# Editing a minibinder against a bacterial single-stranded DNA-binding protein

Target, a bacterial single-stranded DNA-binding protein: MKKIENSFAVTGFIGKDAEIRSFETASVARFSIAVSRADKTGEETSYVSAFMGIEAWRKNEALDSFDVLKKGELITVEGYFKPEEWTDSKSGEKRNRIVMVATKFYPAPEKEEEKPDQPKQKAVSKKKKASK

Starting minibinder: NLEERFEELFEQAIQLIVNVEWGGEGYESDEMRLERLQNLYAQMRRMMSIFEAEAERSPDPEVREYIRDLRSLMRQFRRLMRKVRREIRQ

Folding the sequences together gives this model.
């Protein structure tokens, strides 16, 4: 059978300090990162932003690896998508969502000086910050 | 390889623990949770046998660490299975 690919890599700002819960064998962090895109409507450009929820785990000995997951940090996350399904307890309806599971996360690499042909992303980042 | 299989099992175990103890309400019935716990525990037992045999053939600190981790997971799973069984009987 062919290999089934299931992975993502994303860089974004953390929206709030990670929630961390420790169990006997491991600790789990839940956090979110901001994702933005430009949306052009007519002659105006606006920015659409949303937070993506991410879950990570580490052995308890490595709990300090979560220290980087603080509000405002620019983090690169690599991981995969985990589908989850549940039954709404009131309606009995089946519901589902996709959870992003981080296998690696680290501060974003330092940017090189931009090349002549990609000027756009810097401006988006600066303007978005003020609206929170 | 054996290390890869262990890491996958460990991750699955953590995810199931989170589902049982920190998951949203109404995801699965207690019967389904028990079945998943039992199946993964059986896999842990098989993996433990493999590591114990490897440790007898060749002393390796990494294998001893895997045995320790697996023993810890198995203890936690036994507790969870007892808890879930009590909930089913209620």
């Amino acid at each position: 059978m062919k290999k089934i690919e299931n992975s993502f890599a994303v860089t974004g700002f953390i929206g709030k300090d990670a929630e961390i819960r420790s169990f006997e064998t491991a600790s789990v962090a839940r956090f979110s990162i901001a994702v933005s895109r430009a949306d052009k409507t007519g002659e105006e450009t606006s920015y659409v932003s949303a937070f993506m929820g991410i879950e990570a785990w580490r052995k308890n000995e490595a709990l300090d690896s979560f220290d980087v997951l603080k509000k405002g940090e620019l983090i690169t996350v690599e991981g995969y998508f985990k589908p989850e399904e549940w039954t709404d307890s009131k309606s009995g309806e089946k519901r589902n969502r996709i959870v992003m599971v981080a296998t690696k996360f680290y501060p974003a690499p330092e940017k090189e000086e931009e090349k002549p042909d990609q000027p756009k992303q810097k401006a988006v980042s600066k303007k978005k910050k003020a609206s929170k | 390889n054996l290390e890869e299989r262990f890491e996958e099992l460990f991750e699955q175990a953590i995810q199931l623990i989170v589902n049982v103890e920190w998951g949203g309400e109404g995801y699965e019935s207690d019967e389904m949770r028990l079945e998943r716990l039992q199946n993964l525990y059986a896999q842990m037992r098989r993996m433990m046998s493999i590591f114990e045999a490897e440790a007898e053939r060749s002393p390796d600190p990494e294998v001893r660490e895997y045995i320790r981790d697996l023993r810890s997971l198995m203890r936690q799973f036994r507790r969870l299975m007892r808890k879930v069984r009590r909930e089913i009987r209620q």

All structures and binding effects described here were computed, not measured.

## Step 1: F10S+Q15K

The predicted affinity of the F10S+Q15K variant came out behind that of the template, the best design so far, which here was the starting sequence. In the binder's first helix, Phe10 had rested against the target's Trp57 and Lys59, and Gln15 had hydrogen-bonded to the target's Tyr80. The variant could not be placed reliably. Serine gives up the aromatic ring and lysine cannot accept a hydrogen bond, so either edit may have been costly. Neither was kept.

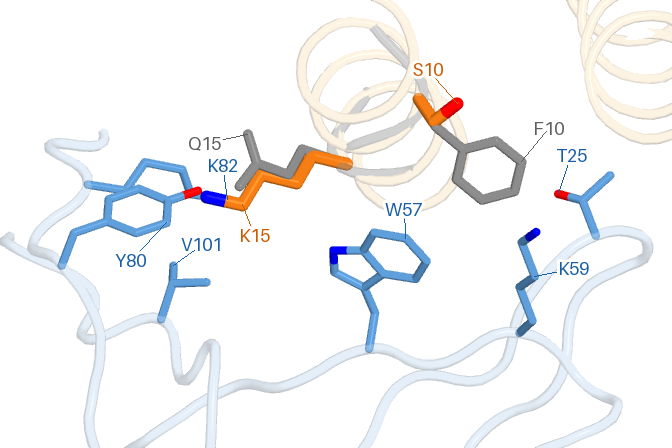
F10S+Q15K overlaid on the template's pose near target Trp57, Lys59 and Tyr80, with old side chains gray, new ones orange and target residues blue. The close-ups each come from a single predicted structure, whose polar contacts are dashed; the discussion ignores those that don't recur across predictions.

## Step 2: L73Y

The predicted effect of L73Y was to reduce target engagement, so the template stayed. Leu73, in the binder's third helix, had packed against Thr25 in a target loop. The variant's binding position was uncertain, but a long, rigid tyrosine may have fitted this small threonine less well than leucine did.

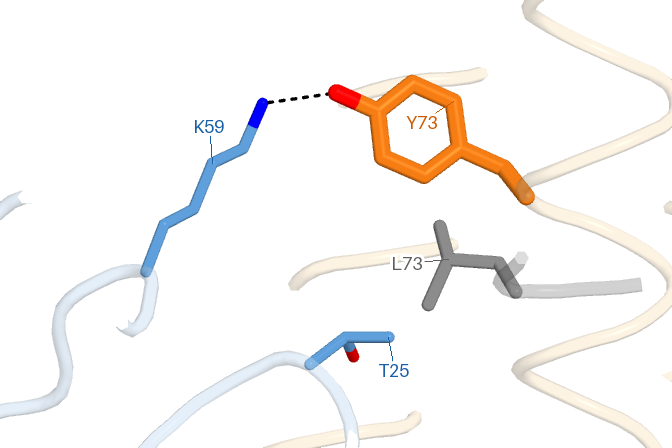
L73Y beside target Thr25 and Lys59.

## Step 3: I14R

With I14R, recognition of the target was expected to deteriorate, and the edit was dropped. Ile14, in the first helix, had lain against the target's Ala26 and Trp57. No dependable arrangement emerged for the variant. A methyl group and an indole ring make a largely nonpolar surface, which probably offered little compensation for burying arginine's charge.

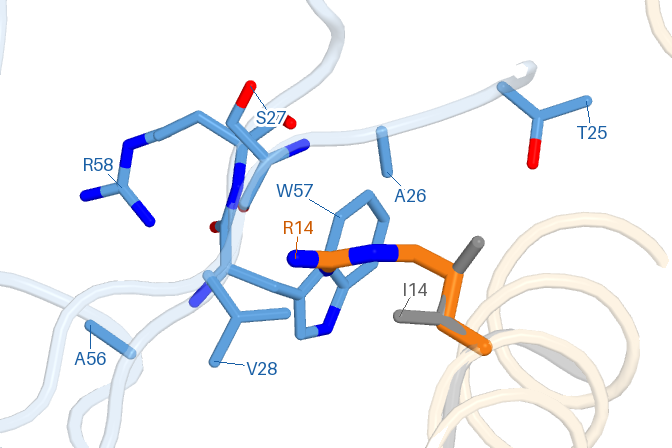
I14R overlaid on the template's pose, near target Ala26 and Trp57.

## Step 4: F10Y+E11K

The thing to know about F10Y+E11K is that it weakened the modelled interaction, leaving the template in place. Binder Phe10 and Glu11 had both packed against the target's Trp57, and Glu11 had also hydrogen-bonded to its Tyr80. The variant's contacts could not be established. Tyrosine adds a hydroxyl to the ring, while lysine reverses a charge and removes a hydrogen-bond acceptor; their separate effects remained unknown.

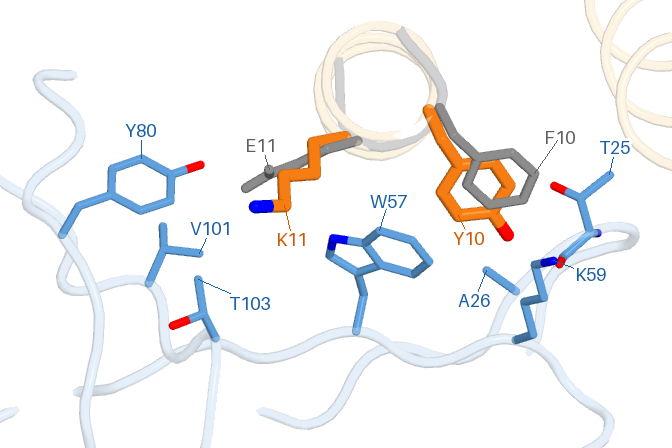
F10Y+E11K overlaid on the template's pose, near target Trp57, Lys59 and Tyr80.

## Step 5: L73N

Against the target, the L73N variant was predicted to perform worse than the template and was set aside. It had no trustworthy bound structure. Asparagine is near leucine in size but polar, so it may have lost the nonpolar contact with target Thr25. Together with the tyrosine result, this suggested that binder position 73 preferred a medium-sized aliphatic side chain.

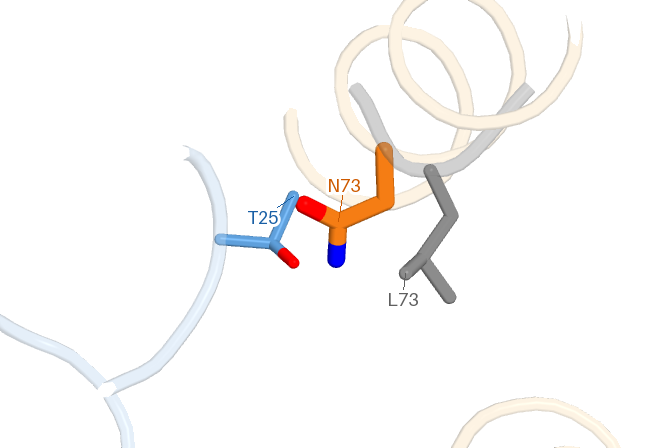
L73N overlaid on the template's pose, next to target Thr25.

## Step 6: Y27E+M44I

The computed affinity conferred by Y27E+M44I roughly equalled that of the template, which was retained. Tyr27, in a binder loop, had only grazed the target strand from Glu84 to Thr87, and glutamate was similarly peripheral near the target's Trp86, Asp88 and Arg97. Position 44, in the second helix, made no persistent target contact with either side chain. Binder Phe10 lost its packing on target Lys59, but neither edited position had much contact to lose, which may explain the tie.

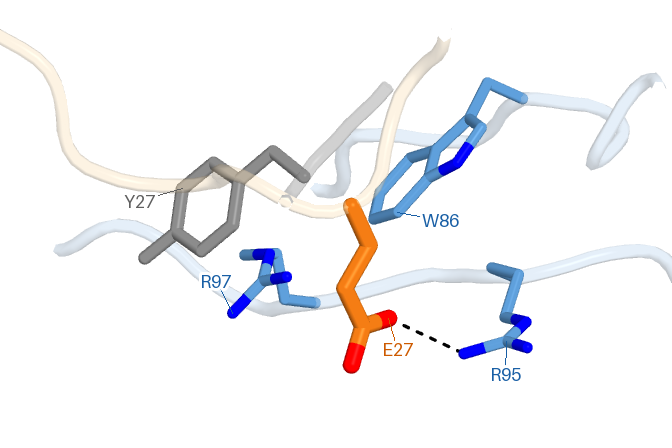
Y27E near target Trp86, Arg95 and Arg97, with the template overlaid on the variant's pose.

## Step 7: Q15H

The predicted affinity of the Q15H variant, set against the template, came out ahead. Like the glutamine before it, binder His15 hydrogen-bonded to the target's Tyr80, but it also packed against the target's Lys82 and Val101. The imidazole ring probably helped by combining polar nitrogens with a flat face, adding packing without sacrificing the bond. This variant became the template.

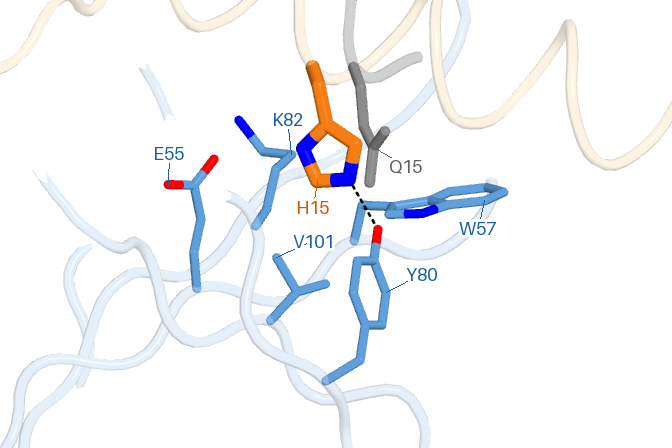
Q15H among target Tyr80, Lys82 and Val101.

## Step 8: G24S+Q76F

For G24S+Q76F, modelled target engagement fell relative to the template, and the pair was discarded. Gly24, in the binder's loop, had brushed the target's Arg97, whereas serine made no lasting contact. In the third helix, replacing Gln76 with phenylalanine traded a hydrogen bond to target Thr25 for packing against target Phe23. That may have been a poor exchange, though serine could also have restricted the loop.

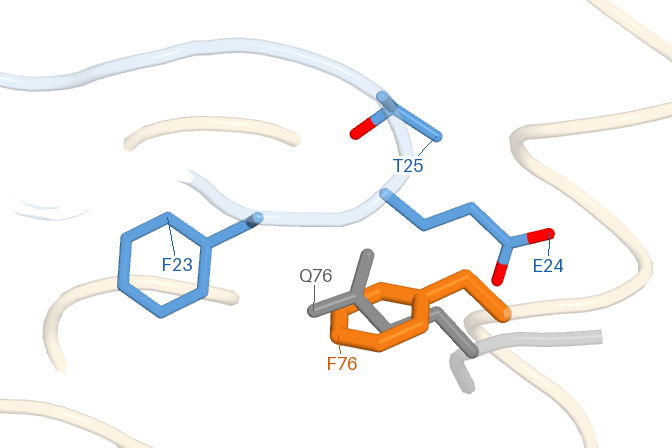
Q76F beside target Phe23, Glu24 and Thr25.

## Step 9: H15T

Making H15T was expected to impair recognition of the target, so histidine stayed. The variant could not be positioned with confidence. Threonine can form hydrogen bonds, but it is short and branched, and probably could not match the reach of binder His15 toward the target's Tyr80, Lys82 and Val101.

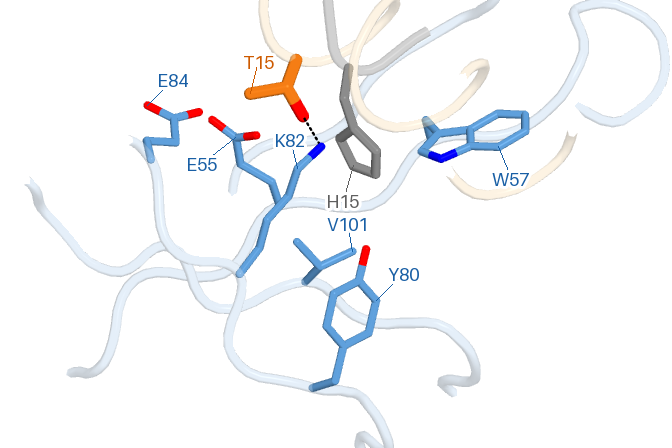
H15T near target Tyr80, Lys82 and Val101.

## Step 10: H15Y+W22G

H15Y+W22G greatly weakened the predicted interaction and was not kept. Trp22, in the binder's loop, had spread across the target's Glu19, Ile20, Arg21, Val28 and Arg30, with a backbone hydrogen bond to Arg30. The variant had no reliable placement. Glycine removes that whole side chain, a plausible cause, but tyrosine may also have been too large for the site binder His15 occupied beside target Tyr80.

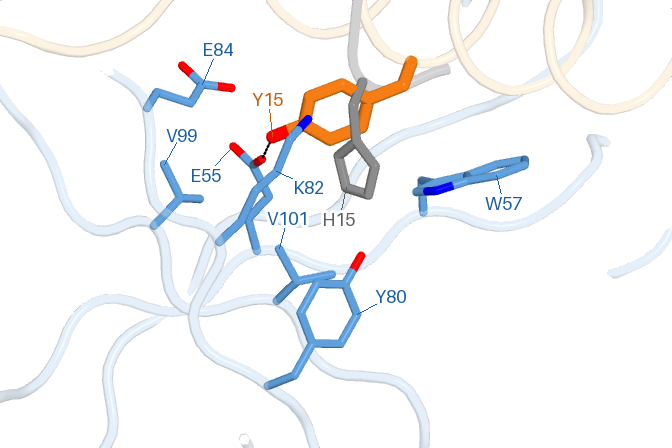
H15Y near target Tyr80, Lys82 and Val101.

## Step 11: E65D+Q76I

The E65D+Q76I variant performed far worse than the template in the prediction and was dropped. Both edits lay in the third helix, where Glu65 had only skimmed target Lys59 and Gln76 had hydrogen-bonded to target Thr25. The new contacts were unresolved. Isoleucine, like phenylalanine earlier, lacks a polar group for that bond, though aspartate is less favorable in helices than glutamate and may have contributed.

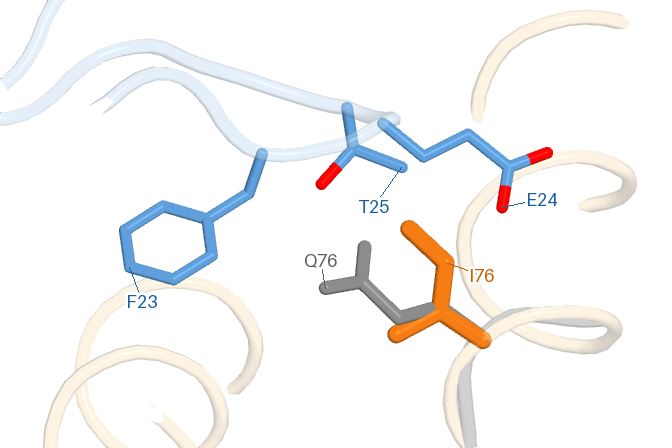
Q76I overlaid on the template's pose, near target Phe23, Glu24 and Thr25.

## Step 12: I14Q

The predicted affinity conferred by I14Q trailed that of the template by a wide margin, so isoleucine remained. No credible complex emerged. Glutamine is uncharged, so charge alone seemed unlikely to explain the losses at binder position 14. More probably, both glutamine and arginine lacked the compact, branched hydrocarbon that suited the target's Ala26 and Trp57.

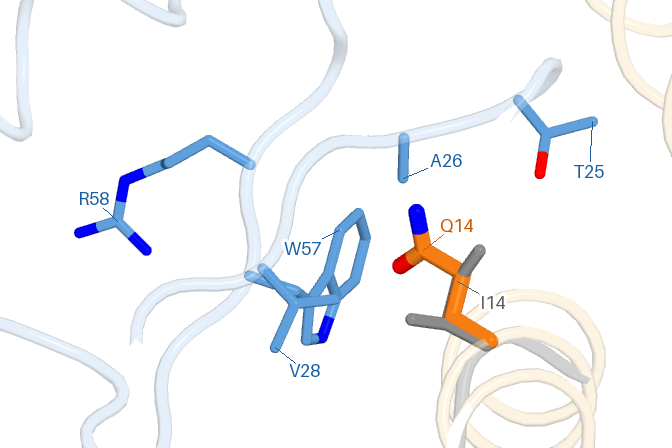
I14Q overlaid on the template's pose, near target Ala26, Val28 and Trp57.

## Step 13: E11R

Set against the template, the E11R variant came out behind in computed affinity and was not adopted. Binder Glu11 had hydrogen-bonded to the target's Tyr80, while the arginine's position was left in doubt. A carboxylate can accept a hydrogen bond from a tyrosine hydroxyl, which neither arginine nor the lysine tried earlier can do. That role, or the negative charge itself, may have mattered.

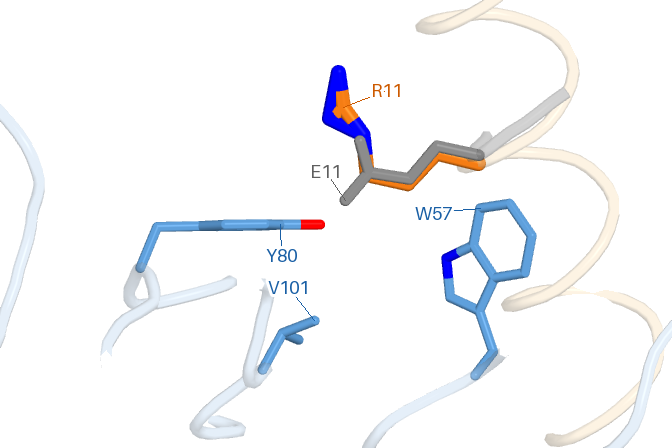
E11R near target Trp57, Tyr80 and Val101.

## Step 14: G23R

The predicted effect of G23R was to improve target engagement. Gly23, in the binder's loop, had made only glancing contact with target Arg30. Arginine formed a salt bridge with the target's Glu84 and packed against its Arg97, while binder Arg36 gained a hydrogen bond to the backbone of target Glu85. These additions apparently outweighed any repulsion from the like charge of Arg97. The edit joined Q15H in the template.

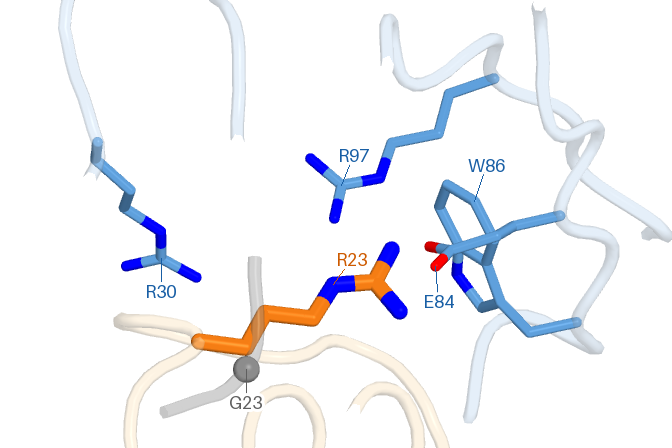
G23R among target Arg30, Glu84, Trp86 and Arg97.

## Step 15: F10W

With F10W, recognition of the target was expected to decline, and phenylalanine stayed. Tryptophan preserved the packing on target Trp57 and also reached target Thr25, but the neighboring binder Glu11 lost its own contact with Trp57. The larger ring may have gained a contact at the expense of the fit around it.

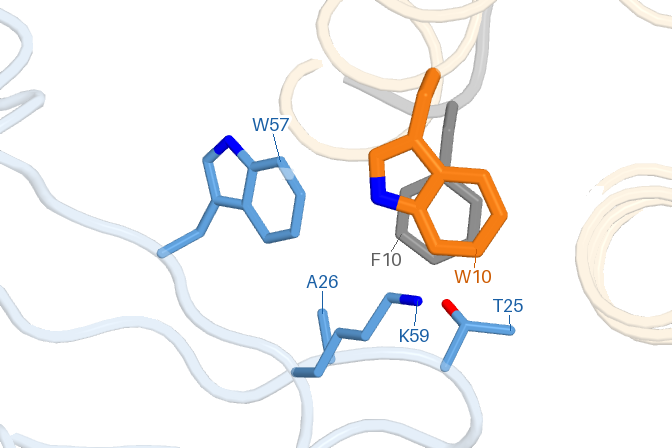
F10W beside target Thr25, Ala26 and Trp57.

## Step 16: E28G+S29E

The thing to know about E28G+S29E is that it greatly strengthened the modelled interaction. In the binder's loop, Glu28 had packed against target Trp86, whereas glycine only brushed the target's Trp86, Asp88 and Arg95. Ser29 had scarcely reached target Thr87 and Ser89, but Glu29 formed backbone hydrogen bonds with Ser89.

Elsewhere, binder Asn19 gained a hydrogen bond to target Arg97, binder Tyr27 packed against that same arginine, and binder Asp30 settled against target Trp86. The salt bridge between binder Arg23 and target Glu84 was lost. Glycine's flexibility may have let the loop lie closer along the target, but neither edit was tried alone. Both were carried forward.

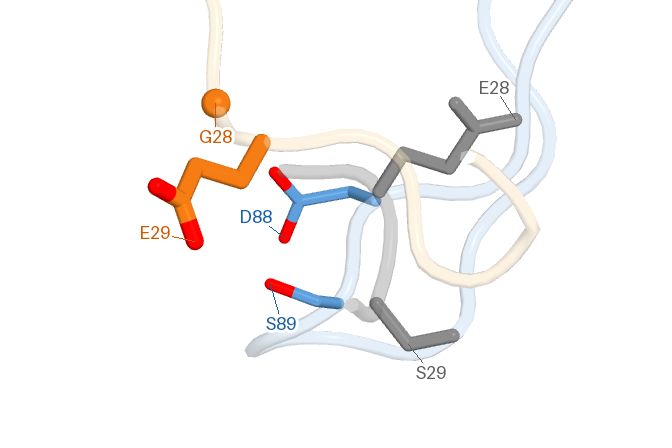
E28G+S29E near target Asp88 and Ser89, with the previous template overlaid on the variant's pose.

## Step 17: E29A+D30E

Against the target, the E29A+D30E variant was predicted to perform far worse than the template, and it was discarded. Binder Ala29 retained only a faint contact with target Ser89. Binder Asp30 had packed on target Trp86 and hydrogen-bonded to the backbone of target Thr87, but the longer glutamate held no steady contact. Binder Asn19 also lost its bond to target Arg97, and binder Tyr27 its packing on target Trp86 and Arg97. Since alanine can make the same backbone bonds as glutamate, the losses suggested a shifted loop, for which either edit could have been responsible.

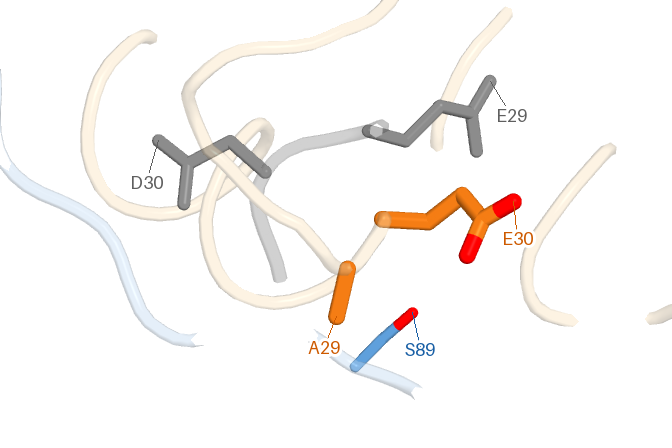
E29A+D30E near target Ser89, with the template overlaid on the variant's pose.

## Step 18: F10I

The computed affinity conferred by F10I fell far short of the template's, so the edit was not kept. The variant's placement was unreliable. Isoleucine is hydrophobic but cannot offer the flat face that binder Phe10 presented to target Trp57. Since tryptophan had also fared worse, both ring shape and size seemed to matter here.

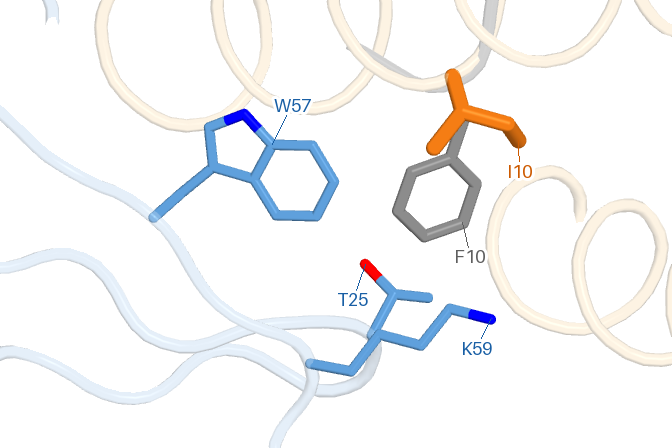
F10I overlaid on the template's pose, near target Thr25, Trp57 and Lys59.

## The final design

The best design carried Q15H+G23R+E28G+S29E. It had a confidently modelled interface and was predicted to bind far better than the starting minibinder.

Final sequence: NLEERFEELFEQAIHLIVNVEWRGEGYGEDEMRLERLQNLYAQMRRMMSIFEAEAERSPDPEVREYIRDLRSLMRQFRRLMRKVRREIRQ

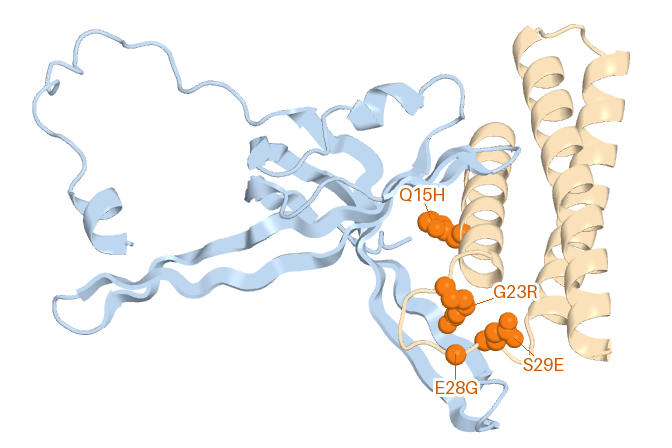
The final complex, with the target pale blue, the binder pale orange and side chains that differ from the start as orange spheres.

## What this target wants from a binder

In the first helix, the predictions favored a phenylalanine ring at position 10 against target Trp57 and a branched hydrophobe at 14 against target Ala26 and Trp57. Target Tyr80 was best served by glutamate at binder position 11 and histidine at 15, the latter also packing on target Lys82 and Val101.

In the binder's loop, they favored arginine at 23, which ended up against target Trp86, and the combination of Gly28, Glu29 and Asp30, with main-chain hydrogen bonds to target Thr87 and Ser89. Binder Trp22 provided broad packing around target Arg21, Phe23, Val28 and Arg30, though its contribution was never isolated.

In the third helix, they favored leucine at 73 and, on evidence from paired edits only, a hydrogen-bonding glutamine at 76, both facing target Thr25. Binder Asp69 formed a salt bridge with target Lys59, as did binder Arg75 and Arg79 with target Glu24, but these positions went untested.

The predictions argued against a bulkier or nonaromatic side chain at binder position 10, positive charge at 11, polar side chains at 14, a short one at 15, and tyrosine or asparagine at 73. They also disfavored altering positions 29 and 30 together once the loop lay along the target.